# A minibinder against citrate lyase holo-[acyl-carrier protein] synthase

A phenylalanine sits on an exposed strand of the target, citrate lyase holo-[acyl-carrier protein] synthase from Clostridium, beside a helix bearing leucines and lysines. A 63-residue minibinder meets this surface with a strand and a helix of its own.

Target sequence: MMGRCNSLAEDIKERINLQDKLIKKYNMPLVSISFNCLTELKMNNTIFDIVQTIEGIVSDMFSPYIYFILSRETSEGYNSIFIINRNALEIKKIALQIEENHLLGKCINIDVFNKDTKKISRIDIGKLKRRCYLCNGDAEKCIKNKKHSQKDMVKYAYDKYKQYAYECMRNRNLIK

Starting binder sequence: MEQIVPTTLEVKGGLVIEAEVTKKGVKILKAKFLEKDSEEEKKKLAKKAQFLLKEVYLPVKSK

Folding the sequences together gives this model.
Amino acid sequence: MMGRCNSLAEDIKERINLQDKLIKKYNMPLVSISFNCLTELKMNNTIFDIVQTIEGIVSDMFSPYIYFILSRETSEGYNSIFIINRNALEIKKIALQIEENHLLGKCINIDVFNKDTKKISRIDIGKLKRRCYLCNGDAEKCIKNKKHSQKDMVKYAYDKYKQYAYECMRNRNLIK
Amino acid sequence: MEQIVPTTLEVKGGLVIEAEVTKKGVKILKAKFLEKDSEEEKKKLAKKAQFLLKEVYLPVKSK
């Protein structure tokens, strides 16, 4: 029997409490990046690498405005928290572009919280709700109701990361 | 038995800290300065990062 580790629910609650504290302390918007499947997934290298890749992109895009980046490995997997001194709606627009246009974007959530600790939705910036990449339904409902198997969600992510890695290698060869 | 949370903190000014966080405290494993700063500036940045980790993770501990 392994020693006492936090459950997924405990880790989520602790992270939300931490995020709320950080927003209140620094009075700046917050960005939270995580894998788009909050089930009891064990941390694995591919899921870790996917989130780290997006963390790097967000870091590069907001670099002069970032107060700090706090990244943690828990039962949720790898999560990255940014405190960013920019307008929260502008951050959300860029976050949405990454989620929709990057090859790995469907695999992750880039959640944006304003100074009042409110999560900014796609509707708040005049966009449609996020669609499920597996069934094209309401993504939020698919996750909440556990409509799809972990196996299918993880397989989608592995396939996309394999494609991403191939594209990175191909581009490196084209430059040469 | 306490859960260890591998944590990375990157602070404006070019300091990256790798740490292990538990309910008992923060154990700093590695600090890397990304910019060429004077030793005084490095000390200020390290103190800021150490303070930030305490404020973020363990604000209930008083000195």

Nothing here is measured: every structure and outcome is a computed prediction. Each step mutates the binder and compares it with the parent sequence, meaning the best design so far.

## The paired strands and their surroundings

Problem 1. Can you work out how E10F and K23Y together affect recognition of the target?

Solution. Predicted recognition suffers greatly. In the parent sequence, Glu10 pairs its backbone with target Ile69 and rests against it, while loop residue Lys23 lies near the like-charged target Arg4. The variant cannot be placed reliably, and neither mutation can be blamed alone.

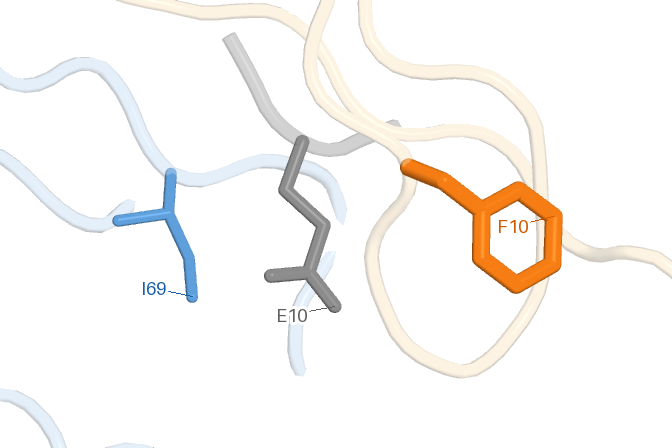
E10F beside target Ile69, with the old side chain gray, the new one orange and the target's residues blue. Only one of the repeated predictions is pictured each time, with dashes for its possible hydrogen bonds; the text follows the consensus of the predictions, so the two can differ.

Problem 2. In which direction do M1Q and K23Y shift affinity?

Solution. Downward; predicted affinity drops steeply. Binder Met1 only grazes target Gly3 and Arg4, and replacing Lys23 should ease a repulsion, so the old contacts do not explain why no dependable complex emerges. K23Y is a suspect common to both steps, but it is never tested alone.

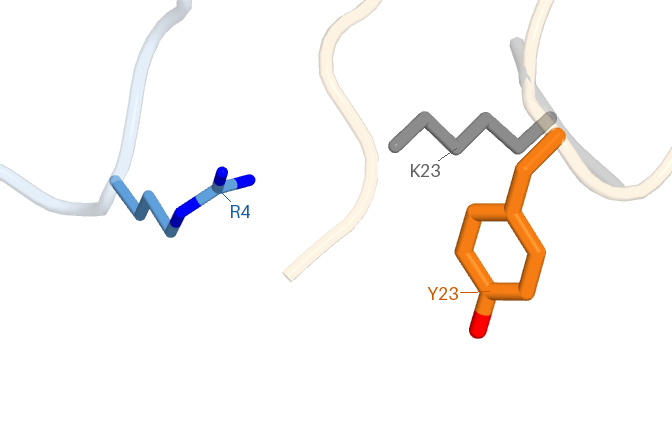
K23Y near target Arg4.

Problem 3. Are P6D and E55R together deleterious to binding?

Solution. Yes, they are predicted to be severely deleterious. Binder Pro6 pairs with target Glu73, and Glu55 on the binder helix forms a salt bridge with target Lys25. The variant has no convincing placement. Both mutations would bring like charges together, so either could be responsible.

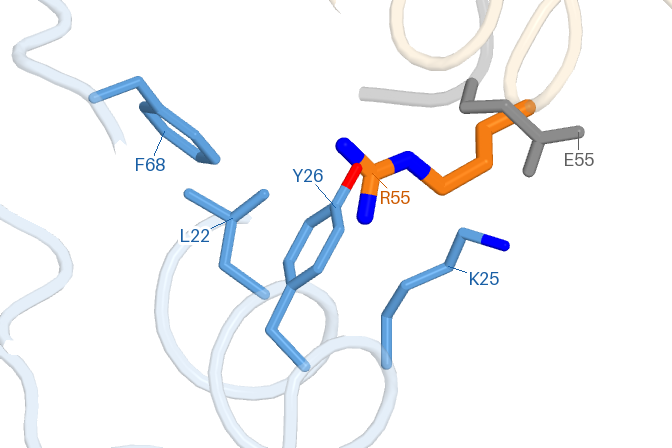
E55R among target Leu22, Lys25, Tyr26 and Phe68.

Problem 4. Does T8Q make the binder stickier?

Solution. No, it is predicted to be much less sticky. Binder Thr8 hydrogen-bonds to target Ser71 backbone to backbone, and with glutamine the binding arrangement becomes uncertain. Glutamine could make the same bond, so the cause may be the loss of threonine's branched side chain, which favors a strand.

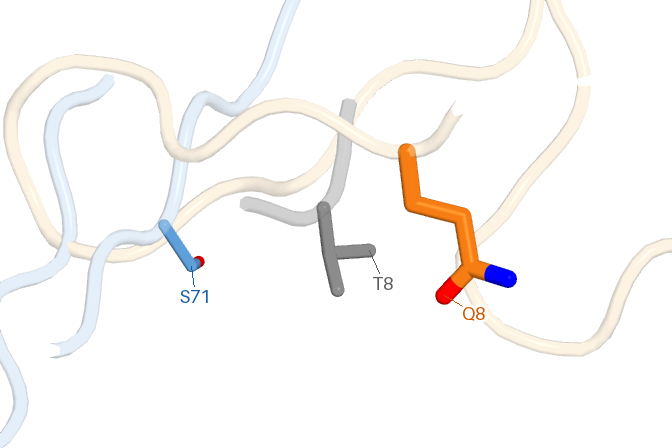
T8Q opposite target Ser71.

## The binder helix and the amino-terminal loop

Problem 5. What does L52I do to recognition of the target?

Solution. Predicted recognition improves greatly, and L52I enters the parent sequence. Leu52 on the binder helix lies against target Tyr26 and Phe68, whereas isoleucine keeps only Phe68. Elsewhere, binder Lys12 gains a hydrogen bond to the backbone of target Pro64, and binder Phe51 meets target Lys25. Isoleucine is similarly hydrophobic but branches closer to the backbone, which may seat the helix better.

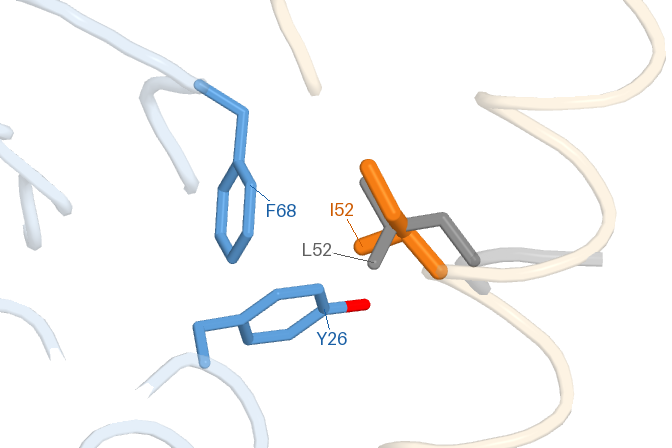
L52I beside target Tyr26 and Phe68.

Problem 6. Which way do F51E and P59Q move affinity?

Solution. Upward; affinity is expected to rise, and both mutations are carried forward. Binder Pro59 has no lasting contact, but Gln59 lies along target Glu14, Asn17 and Leu18 and hydrogen-bonds to Lys21. Binder position 51 gives up target Lys25 and merely brushes Tyr26.

Other contacts adjust: binder Thr7 reaches target Arg72, binder Ile52 reaches Tyr26, and binder Val56 trades Leu22 for Leu70. Replacing proline may regularize the helix while extending the interface, although the two mutations' contributions cannot be separated.

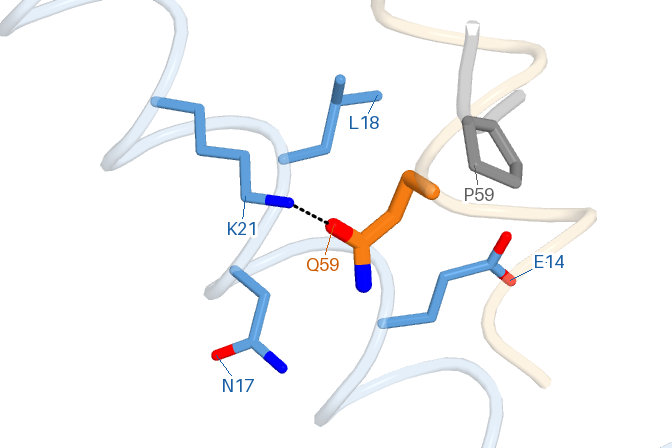
P59Q with target Glu14, Asn17, Leu18 and Lys21.

Problem 7. Is Q3H deleterious to binding?

Solution. No, it is computed to be neutral, and the parent sequence stands. Like Gln3 in this binder loop, histidine touches target Asn6, but it lacks the hydrogen bond to that residue's backbone. The bond from binder Gln59 to target Lys21 also disappears, suggesting that neither bond matters much.

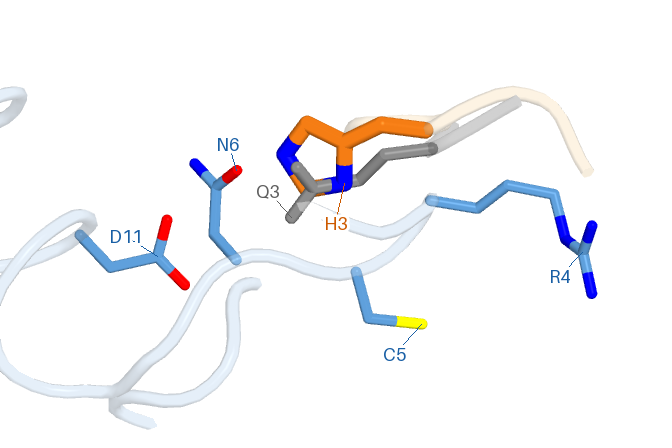
Q3H near target Arg4, Cys5, Asn6 and Asp11.

## Side chains along the binder strand

Problem 8. Do T8L and L9W make the binder stickier?

Solution. No, the modelled binder is far less sticky. In the parent sequence, Thr8 pairs with target Ser71 and Leu9 nestles against target Phe68 and Leu70. The variant finds no reliable position. Tryptophan may be too bulky, but step 4 shows that replacing Thr8 can be costly by itself.

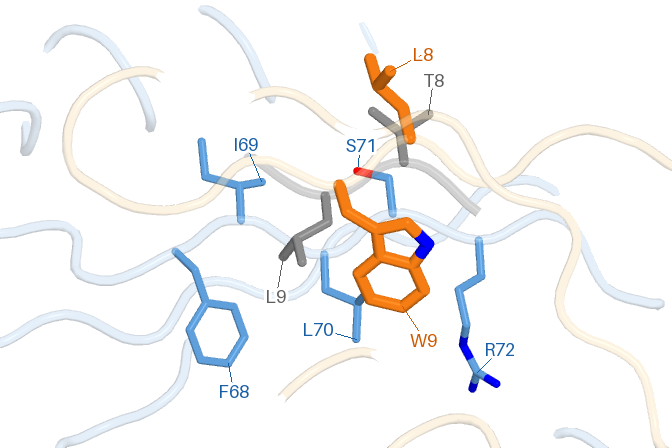
T8L and L9W along target Phe68, Ile69, Leu70, Ser71 and Arg72.

Problem 9. How does L9K affect recognition?

Solution. Recognition suffers badly in the prediction. Binder Leu9 covers the nonpolar target residues Phe68 and Leu70, and with lysine no trustworthy complex forms. Burying a charge there probably costs favorable interactions with water and offers little in return.

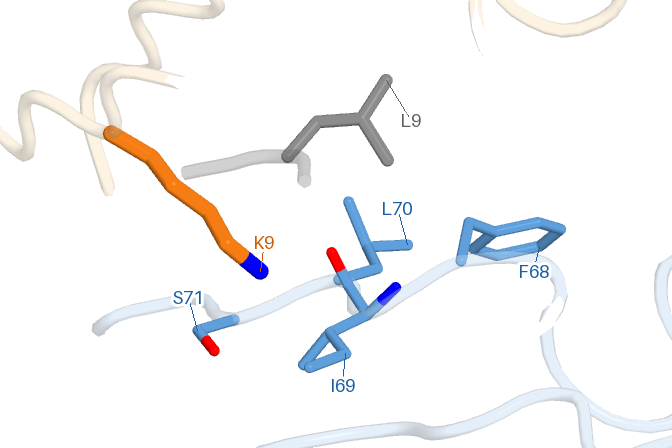
L9K beside target Phe68, Ile69, Leu70 and Ser71.

Problem 10. In which direction does V5Q shift affinity?

Solution. Neither; predicted affinity is about unchanged, and the mutation is not kept. Binder Val5 touches target Arg72. Glutamine retains that contact, adds a hydrogen bond to it and reaches target Thr74. Losses elsewhere may offset these gains, including hydrogen bonds from binder Gln59 to target Lys21 and from binder Lys63 to the backbone of target Glu10.

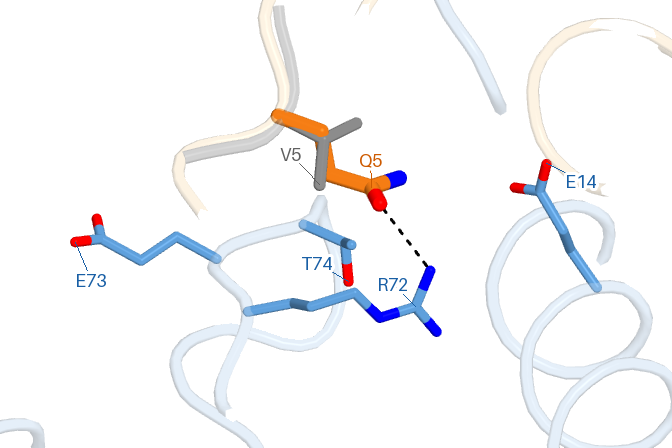
V5Q with target Glu14, Arg72, Glu73 and Thr74.

## The target helix and the neighboring aromatic patch

Problem 11. Is V56D deleterious to binding?

Solution. Yes, it is predicted to be strongly deleterious. Val56 on the binder helix fits against target Leu18 and Leu70. Aspartate hardly reaches Leu18, the binder shifts, and its Thr7 loses target Arg72. A carboxylate is probably a poor match for this oily patch.

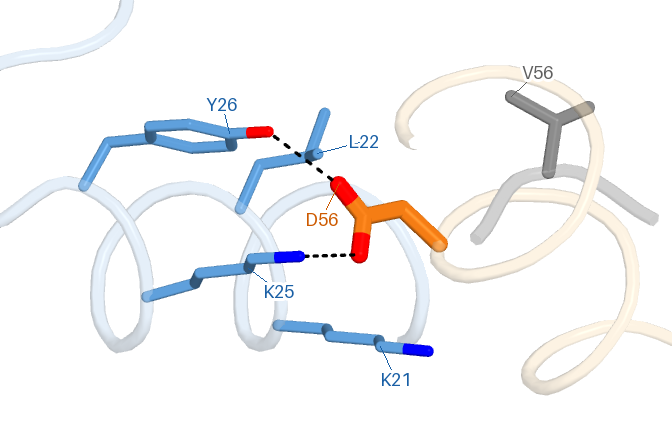
V56D with target Lys21, Leu22, Lys25 and Tyr26.

Problem 12. Does E55K make the binder stickier?

Solution. No, it is expected to be much less sticky. Binder Glu55 leans on target Leu22 and Lys25, forming a salt bridge with the latter. The lysine variant cannot be positioned with confidence, plausibly because attraction becomes repulsion. The same reasoning fits E55R in step 3.

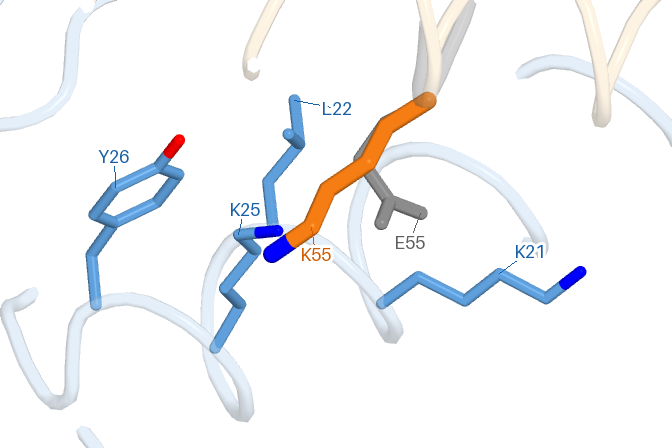
E55K facing target Lys21, Leu22, Lys25 and Tyr26.

Problem 13. What effect do K12L and I52L have on recognition?

Solution. Computed recognition suffers heavily. In the binder loop, Leu12 preserves backbone pairing and contact with target Tyr67, but loses lysine's hydrogen bond to target Pro64 and its contact with Ile66. Binder Leu52 still touches target Tyr26 and Phe68. Reversing step 5 probably contributes, though the cost cannot be divided between the mutations.

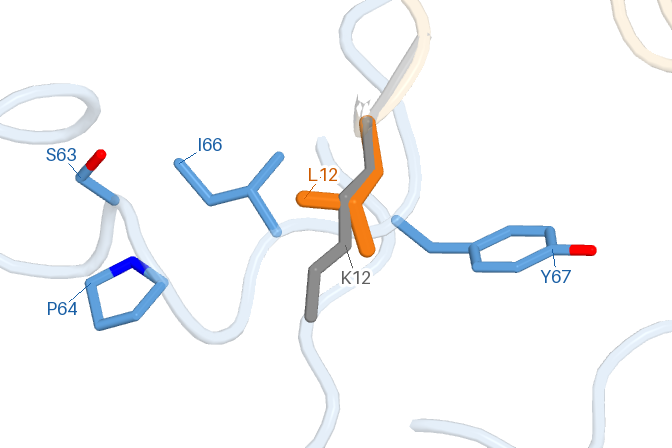
K12L near target Ser63, Pro64, Ile66 and Tyr67.

## Around the two amino termini

Problem 14. Which way does Q3R move affinity?

Solution. Upward; predicted affinity rises, and Q3R joins the parent sequence. Arginine gives up glutamine's hydrogen bond to target Asn6, but lies against target Arg4 and Asn6 and forms salt bridges with Asp11 and Glu14. Binder Gln59 loses its bond to target Lys21. Long reach and a steady positive charge probably suit this acidic patch, and histidine in step 7 offers neither.

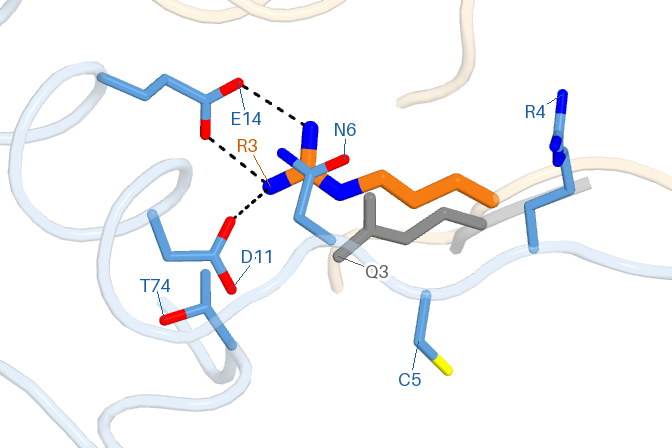
Q3R among target Arg4, Asn6, Asp11 and Glu14.

Problem 15. Are E2F and E55K together deleterious to binding?

Solution. Yes, the prediction finds them highly deleterious. Binder Glu2 only skims target Gly3 and Arg4, whereas binder Glu55 holds the salt bridge to target Lys25. No credible complex emerges. E55K does comparable harm alone in step 12, so it could account for the result, leaving the effect of E2F unknown.

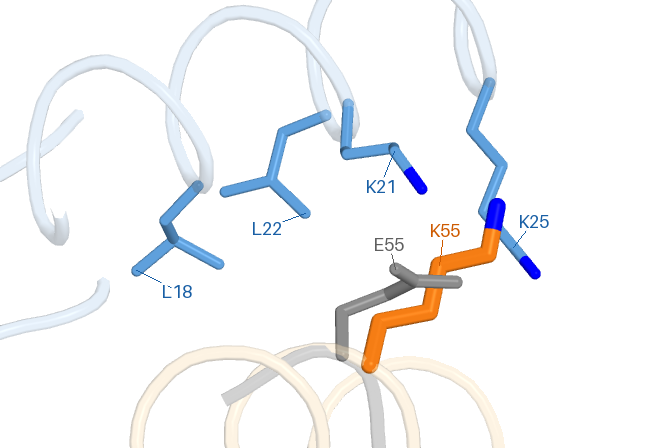
E55K with target Leu18, Lys21, Leu22 and Lys25.

Problem 16. Does M1L make the binder stickier?

Solution. No, it is predicted to be about equally sticky, so Met1 stays. That binder residue brushes target Met2, Gly3 and Arg4. Leucine settles against Gly3, and binder Lys63 gains contact with target Asn6, but these peripheral additions seem to count for little.

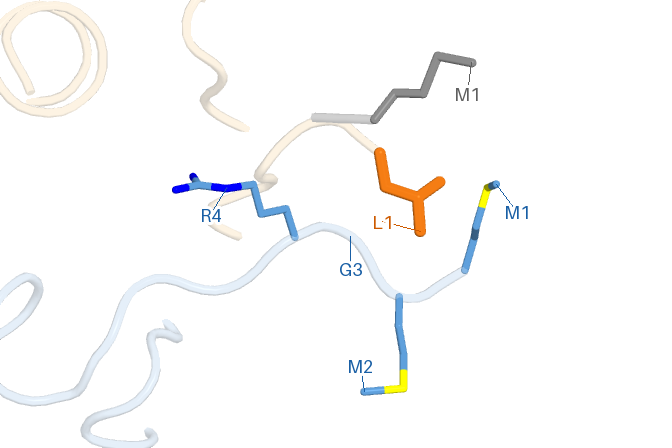
M1L beside target Met1, Met2, Gly3 and Arg4.

Problem 17. How does E2G affect recognition?

Solution. Predicted recognition looks essentially the same, and the parent sequence is retained. Binder Glu2 lightly touches target Gly3 and Arg4, while glycine only grazes Arg4. The side chain apparently contributes little.

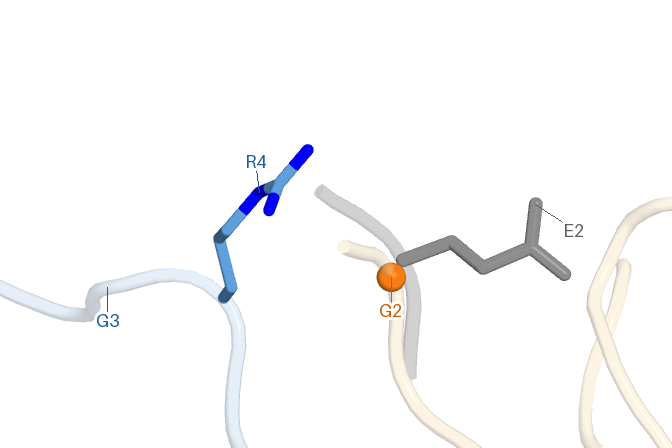
E2G near target Gly3 and Arg4.

Problem 18. In which direction does E2M shift affinity?

Solution. Neither; affinity is expected to stay about level, and the mutation is not kept. Methionine makes only glancing contact with target Gly3, much as glutamate does with Gly3 and Arg4. This loop position seems to offer a hydrophobic side chain little to grip.

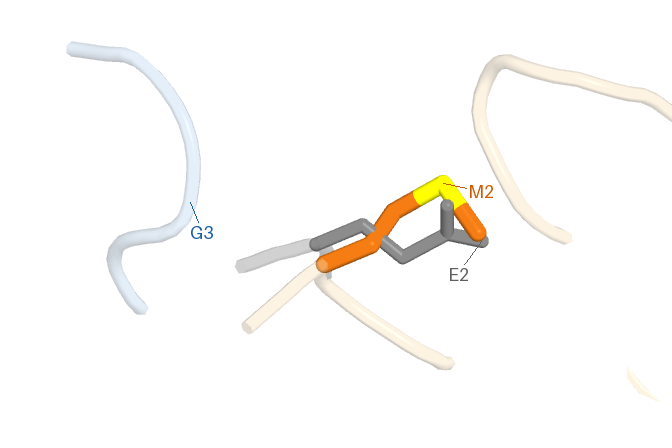
E2M near target Gly3.

## The whole interface

The best design carries Q3R, F51E, L52I and P59Q, and is predicted to bind far better than the starting binder.

Final binder sequence: MERIVPTTLEVKGGLVIEAEVTKKGVKILKAKFLEKDSEEEKKKLAKKAQEILKEVYLQVKSK

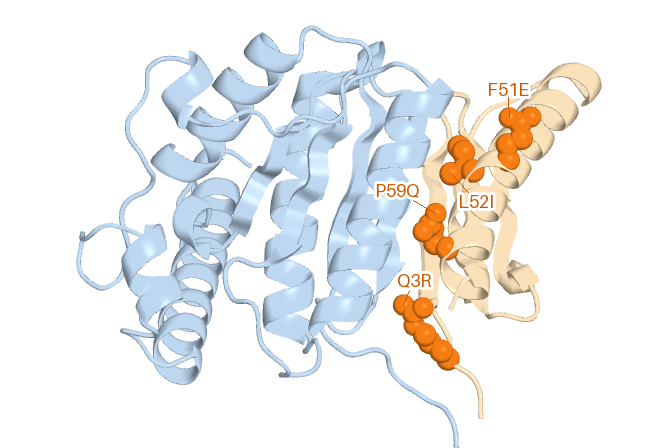
The final complex, with the target pale blue, the binder pale orange and the side chains that differ from the start as orange spheres.

The predictions favor a binder whose Pro6, Thr8, Glu10 and Lys12 pair through their backbones with target Glu73, Ser71, Ile69 and Tyr67. Threonine is preferred to glutamine at position 8, perhaps for its strand-forming shape. Alongside, they favor modestly sized hydrophobic side chains: binder Leu9, Ile52 and Val56 together cover target Leu18, Tyr26, Phe68 and Leu70, with isoleucine well ahead of leucine at position 52.

Around that core, the predictions favor complementary charges, with binder Glu55 facing target Lys25 and binder Arg3 reaching target Asp11 and Glu14. Polar Gln59 extends the binder's contact along the target helix, although its benefit is seen only together with F51E. Binder positions 1 and 2 tolerate the single mutations tried. The changes to avoid, by these predictions, are a charge at position 9 or 56 and a positive side chain at 55, while K23Y remains suspect.